Client: The target is a bacterial kinase: MLYRFAHKTGSYGVSVIEEDDNQVLVQIEQVIKHPKQGDLHHPNETKNVFFHERKALSQFEKRYTSKSKLRTFNVEELDYIQSLQIAITNLENKLKEENTEHANCSLANLAQLKKDYSIQYKQNFE

The starting nanobody, numbered sequentially like the target, is: EVQLVESGGGVVQPGGSLRLSCVASRIISPNAVMAWYRQTPGNQRDWLATIVTPTLFLYADSVKGRFTVSRDNAKNTVYLQMNSLRPEDTALYYCRDYSYDYWGQGTLVTVSS

Structure prediction before any mutation:
């Protein structure tokens, strides 16, 4: 059973590993939405900010959260790598339509992240 | 806003074939991530197939080898070719545009003797 779990600007399909009265330990199984690039506190800005590369949470990464932050969703029968390919492609397509300086900086970050994911997961993302 | 219209559903015998179509109200980007799902009453939608890029296609294990997703950008249409149909393929079939989370109304496929 997978749940939807938001983390910063990214969204993930997670499984519950452990649960007690106060916390739930979840494991990352899928990427639903790839994180937005740049500074989270200055969205749409490129000047006078660090324009951060923001990787998706890694496959099988574990996080504590509260049960109230977990949502049901329409689960796709995808493994992590397939879901990451979809998520990053969808973000790239949206950015290519925007044609703003922020979108272009974001696309440059995603191009670098594809190289990083290719190394990490031993599969071509480029 | 993009509206998606599925068609091509109907009644077919087991072992038969159908081709579903999904037409958008305006031109979809040729690189748009497009997918097919199906749903039976009281259940969540089941993912079937996704066109991720012009050369990357993904399929659920339950339909691999029987279903083929494709697109014709000149006709602004996405297709689902369904072969070797089984009674358990009976469902309402939807297409989806990941870019804006648009869904169609669905087209009904009934596989029965």
């Amino acid at each position: 059973m997978l749940y939807r779990f938001a983390h910063k600007t990214g969204s993930y399909g997670v499984s519950v590993i452990e649960e007690d009265d106060n916390q739930v330990l979840v494991q990352i199984e899928q990427v639903i939405k790839h994180p937005k690039q740049g500074d989270l506190h200055h969205p749409n800005e490129t000047k006078n900010v660090f324009f951060h590369e923001r990787k998706a949470l890694s496959q099988f990464e574990k996080r504590y959260t509260s049960k109230s932050k977990l949502r049901t969703f329409n689960v796709e029968e995808l493994d992590y790598i397939q879901s990451l390919q979809i998520a990053i492609t969808n973000l790239e397509n949206k950015l290519k339509e925007e044609n703003t300086e922020h979108a272009n900086c974001s696309l440059a970050n995603l191009a670098q992240l594809k190289k990083d994911y290719s190394i990490q997961y031993k599969q071509n993302f480029e | 806003e993009v509206q998606l219209v599925e068609s091509g559903g109907g009644v077919v015998q087991p072992g038969g074939s159908l081709r579903l179509s999904c037409v958008a109200s305006r031109i979809i980007s040729p690189n748009a991530v497009m997918a097919w799902y199906r749903q039976t009453p009281g259940n969540q939608r089941d993912w079937l197939a996704t066109i991720v890029t012009p050369t990357l296609f993904l399929y659920a294990d339950s339909v691999k080898g029987r279903f083929t997703v494709s697109r014709d950008n000149a006709k602004n249409t996405v297709y689902l070719q369904m072969n070797s149909l089984r009674p358990e393929d009976t469902a309402l079939y939807y297409c989806r545009d990941y870019s804006y989370d648009y869904w169609g109304q669905g087209t009904l496929v009934t596989v029965s003797s």

Consultant: Every structure and binding effect here is a computed prediction, not a measurement.

Client: How does L56T affect recognition? The nanobody's Leu56, in CDR2, rests against the target's Gln85.

Consultant: Predicted recognition suffers. The mutant has no reliable pose, perhaps because threonine is too short to cover Gln85.

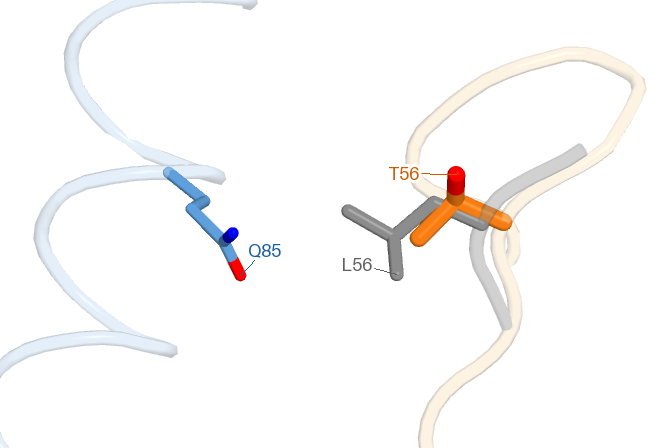
L56T overlaid on the parent pose near Gln85, with the old side chain gray, the new one orange and target residues blue. In every panel, a dashed line is a polar contact in that particular model; the description keeps to bonds found in a majority of the models.

Client: Do V52Q and S99L together make it stick better? Val52 in CDR2 touches the target's Ile86 and Thr89, while Ser99 in CDR3 has a backbone hydrogen bond to its Lys94.

Consultant: No, predicted binding worsens, with no dependable pose. Polar glutamine may suit Ile86 poorly, but this pair cannot separate the replacements.

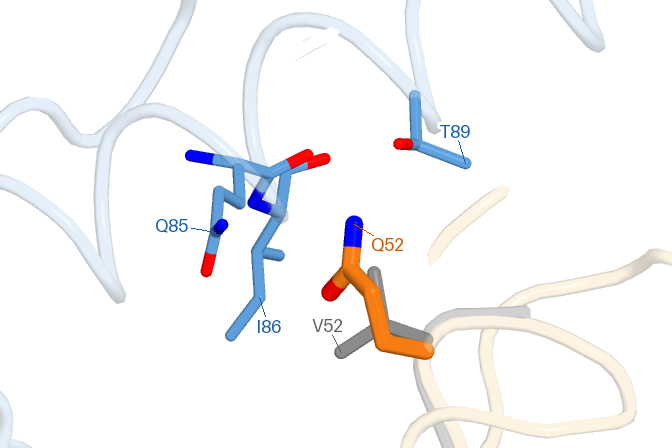
V52Q overlaid on the parent pose near target Gln85, Ile86 and Thr89.

Client: Keep or cut V33D with Y100M? Val33 in CDR1 meets the target's Thr89 and Asn90, and Tyr100 in CDR3 hydrogen-bonds to its Glu97.

Consultant: Cut; modelled binding weakens and the placement is uncertain. Burying a charge or losing tyrosine's hydroxyl could each be costly.

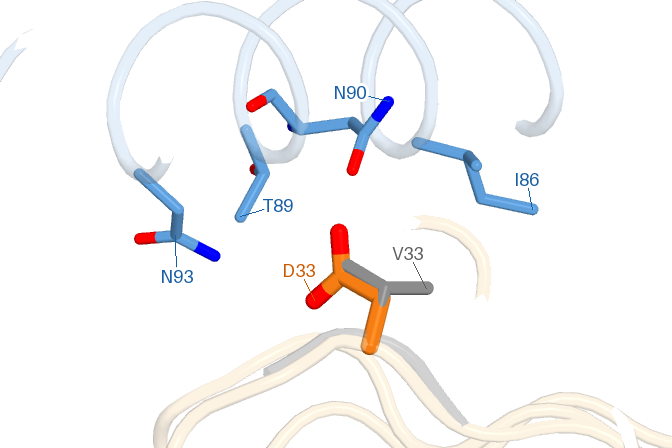
V33D overlaid on the parent pose near target Thr89 and Asn90.

Client: Would binding drop with L58S and S99Q? Leu58 in CDR2 covers the target's Gln82 and Ile86, and Ser99 has that backbone bond.

Consultant: Yes, it is predicted to drop, with no convincing pose. Serine may leave Ile86 exposed, though either replacement could be responsible.

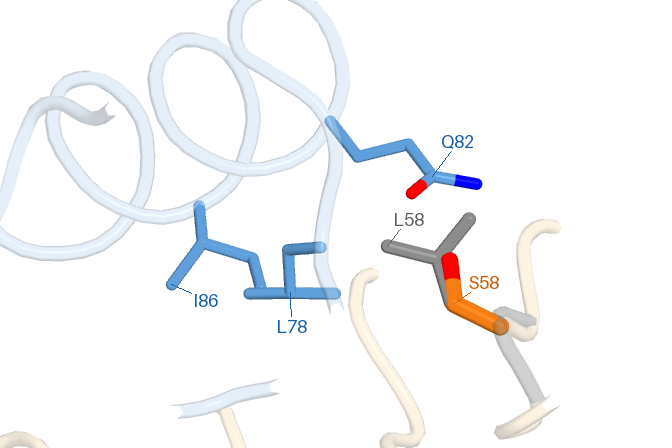
L58S overlaid on the parent pose near target Gln82 and Ile86.

Client: What does S99L alone do to recognition, given Ser99's backbone bond to the target's Lys94?

Consultant: Predicted recognition improves, and this becomes the parent sequence. Leu99 lies against the target's Asn93, Lys94 and Glu97, and its backbone now bonds to Asn90. Even charged side chains have nonpolar stems, which leucine probably covers. This also points to V52Q as the liability in the earlier pair.

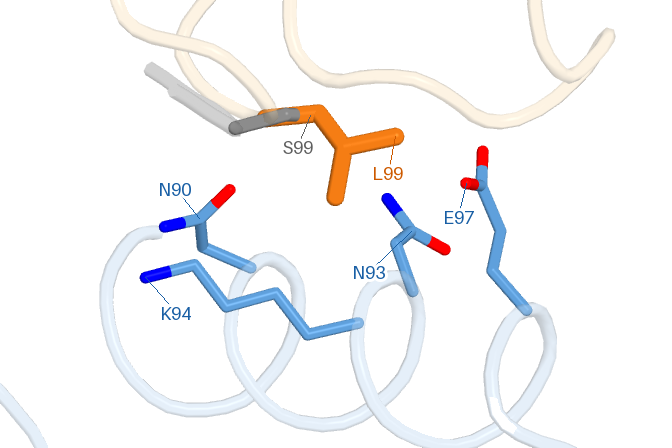
S99L beside target Asn90, Asn93, Lys94 and Glu97.

Client: Does Y100L help it stick? Tyr100 still hydrogen-bonds to the target's Glu97.

Consultant: No, computed binding is worse, and no pose is trustworthy. Leucine offers neither the ring nor the hydroxyl, and either might matter.

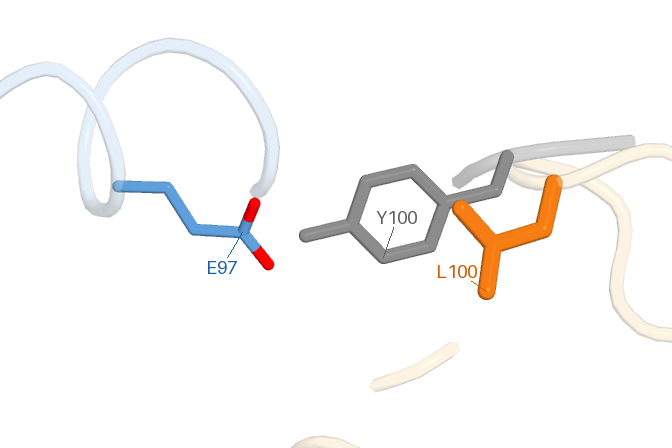
Y100L near target Glu97.

Client: What is your call on N31L? Asn31 in CDR1 bonds through its backbone to the target's Asn93.

Consultant: Keep; predicted binding improves, so Leu31 joins Leu99 in the parent sequence. The backbone bond persists and nothing new appears, so the contacts leave the gain unexplained.

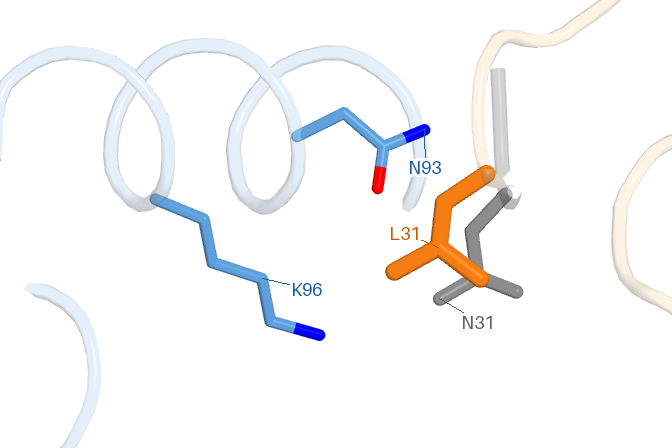
N31L near target Asn93 and Lys96.

Client: Assume V52T, where valine sits on the target's Ile86 and Thr89. Does binding fall?

Consultant: Yes, it is predicted to fall sharply, without a reliable pose. Threonine has nearly valine's shape but trades a methyl for a hydroxyl, suggesting that this spot needs a nonpolar group.

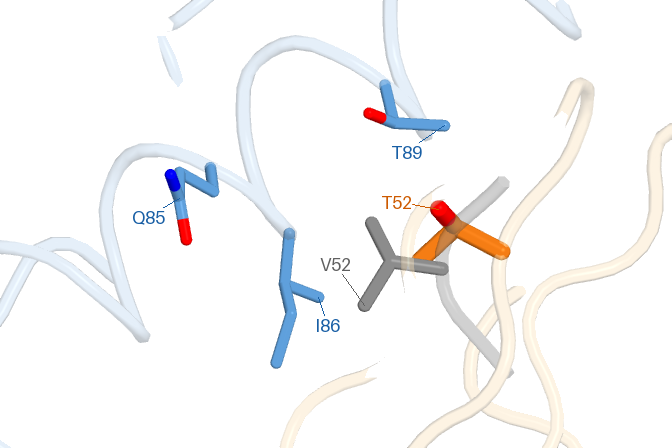
V52T near target Gln85, Ile86 and Thr89.

Client: How does recognition respond to A32L? Ala32 in CDR1 only grazes the target's Asn93.

Consultant: It suffers badly in the prediction. Leu32 does press against Asn93, but neighbouring Leu31 loses its backbone bond to that residue. The added bulk probably displaces the loop.

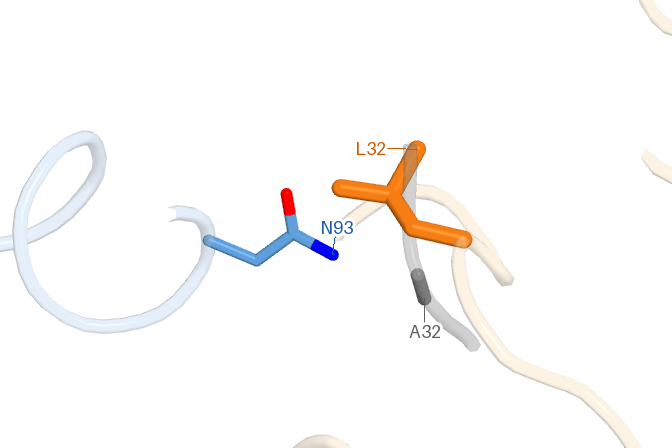
A32L beside target Asn93.

Client: Does T50V tighten binding? Thr50 in CDR2 leans on the target's Ile86.

Consultant: No, predicted binding is much worse. Val50 still touches Ile86, so the contacts do not explain the loss.

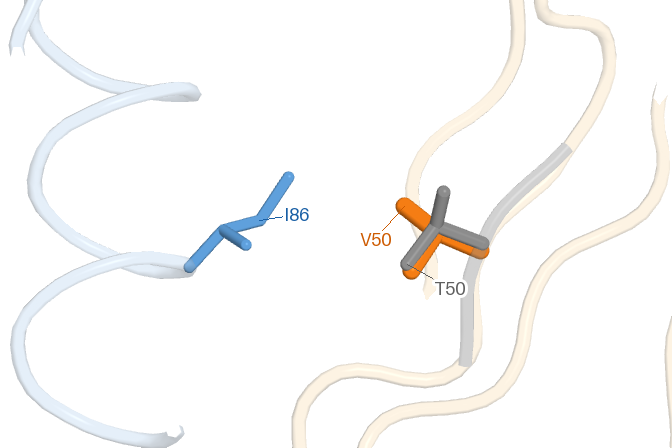
T50V beside target Ile86.

Client: Keep or cut V33Y? In the current parent sequence, Val33 rests on the target's Thr89.

Consultant: Cut; modelled binding deteriorates greatly, with no credible pose. Tyrosine may be too large for the space against the target's helix.

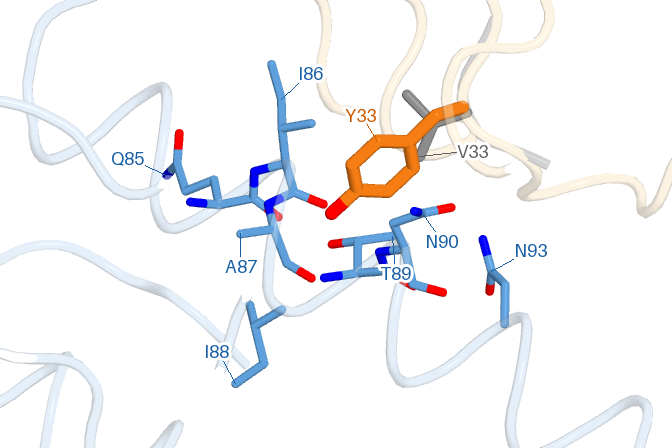
V33Y overlaid on the parent pose near target Ile86, Thr89, Asn90 and Asn93.

Client: Would V33T with R96N lower binding? Val33 has that same contact, and Arg96 in CDR3 forms a salt bridge with the target's Glu76.

Consultant: Yes, a steep drop is predicted, and the pose is unresolved. Neutral asparagine cannot form the salt bridge, and threonine adds polarity to a packed spot. Their shares of the loss are unknown.

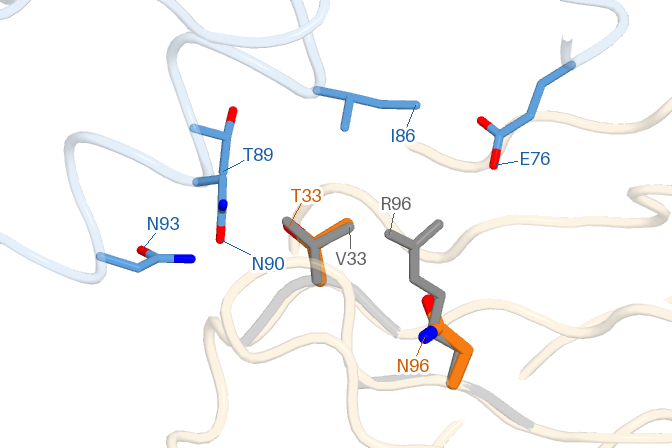
V33T and R96N overlaid on the parent pose near target Glu76 and Thr89.

Client: What happens to recognition with V52N and Y100N? Val52 contacts the target's Ile86 and Thr89, and Tyr100 bonds to its Glu97.

Consultant: Predicted recognition suffers heavily, with no clear placement. That fits the other polar replacements at 52, but losing Tyr100 may contribute too.

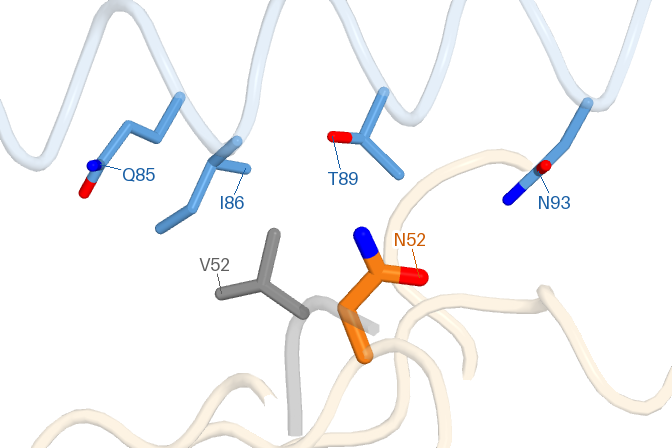
V52N overlaid on the parent pose near target Ile86 and Thr89.

Client: Does T55R make it stick better? Thr55 in CDR2 makes no consistent contact with the target.

Consultant: No, predicted binding stays roughly level, and the parent sequence is unchanged. Arg55 finds no lasting partner either, so its charge probably adds little.

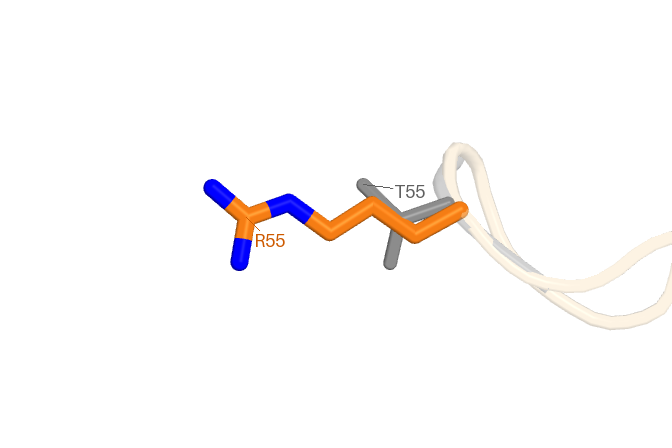
T55R, with no target residue close enough to draw.

Client: What is your call on L31W with T50V? Leu31 has its backbone bond to the target's Asn93, and Thr50 touches its Ile86.

Consultant: Keep; computed binding improves, and both enter the parent sequence. Trp31 retains the bond and lies against the target's Asn93 and Lys96, while Val50 stays on Ile86. The nanobody also gains hydrogen bonds from Ser29 to Glu97, and from framework Gln44 and Trp47 to the backbones of Val75 and Glu77, respectively.

Since T50V alone fares much worse, the broad tryptophan ring plausibly drives the gain. However, L31W is never tried alone, and the two may depend on each other.

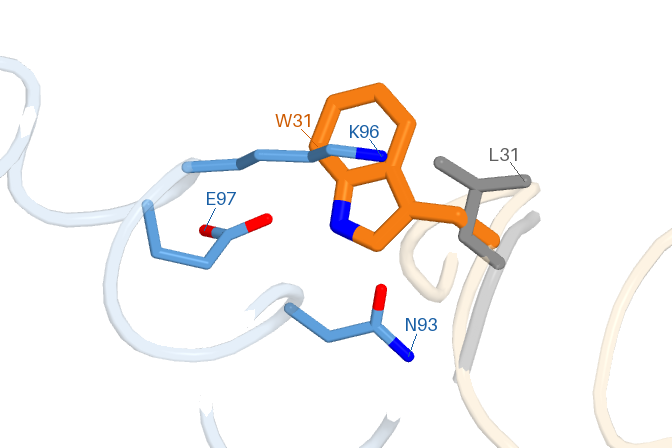
L31W beside target Asn93, Lys96 and Glu97.

Client: Assume L99I, where leucine spans the target's Asn93, Lys94 and Glu97. Does binding drop?

Consultant: Yes, it is predicted to drop markedly. Ile99 keeps Asn93 and Lys94 but misses Glu97. Branching closer to the backbone probably spoils the fit despite the equal size.

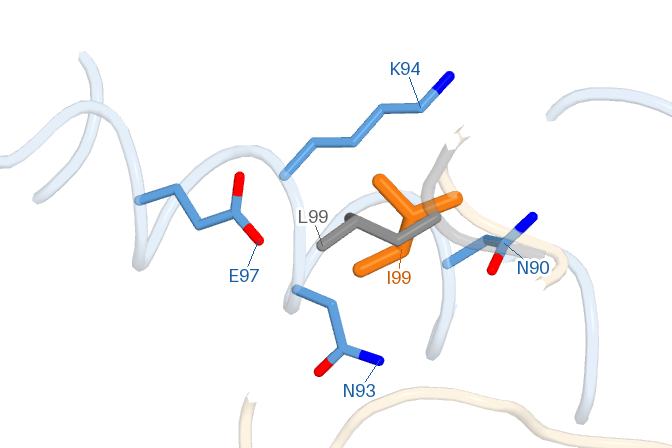
L99I near target Asn93, Lys94 and Glu97.

Client: How do W31F and Y100F affect recognition? Trp31 bonds to the target's Asn93 and covers it and Lys96, while Tyr100 now only brushes Glu97.

Consultant: Predicted recognition suffers greatly. Phe31 keeps the backbone bond but loses the packing, and Phe100 still just skims Glu97. The nanobody's Ser29 loses its bond to Glu97, and its Trp47 loses both the Glu77 bond and contact with Gln82. The smaller ring at 31 is a plausible cause, though Y100F may share the blame.

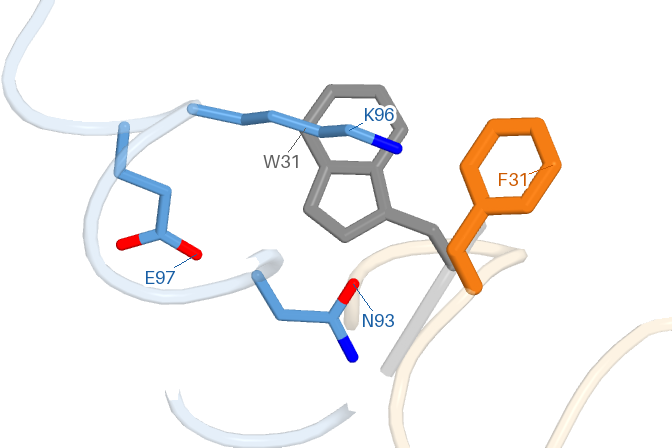
W31F near target Asn93, Lys96 and Glu97.

Client: Which sequence comes out best overall?

Consultant: The one carrying N31W, T50V and S99L. It is predicted to bind far better than the start, with moderate confidence in its interface: EVQLVESGGGVVQPGGSLRLSCVASRIISPWAVMAWYRQTPGNQRDWLAVIVTPTLFLYADSVKGRFTVSRDNAKNTVYLQMNSLRPEDTALYYCRDYLYDYWGQGTLVTVSS

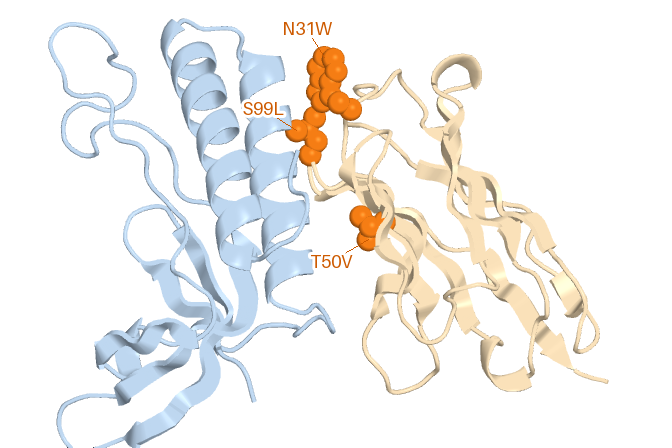
The final complex, with the target pale blue, the nanobody pale orange and the changed side chains as orange spheres.

Client: What does this target want from a binder?

Consultant: The predictions favor nonpolar coverage of its helix from Gln82 to Glu97. The nanobody's Val50, Val52, Leu58 and Tyr98 gather around Ile86, with Leu56 on Gln85 and compact Val33 on Thr89. Further along, they favor leucine at 99 against Asn93, Lys94 and Glu97, and tryptophan at 31 against Asn93 and Lys96. Val50 is supported only alongside Trp31.

Polar anchors complete the modelled interface. The nanobody's Arg96 and Tyr37 hold Glu76, its Gln44 and Trp47 bond to that loop's backbone, and its Ser29 reaches Glu97. Tyr100 is best retained, since every mutant replacing it fares worse.

The predictions argue against polar side chains at 52, bulk at 32 or 33, threonine at 56 and isoleucine at 99. More tentatively, from paired replacements, they discourage polarity at 33 or 58 and giving up the positive charge at 96.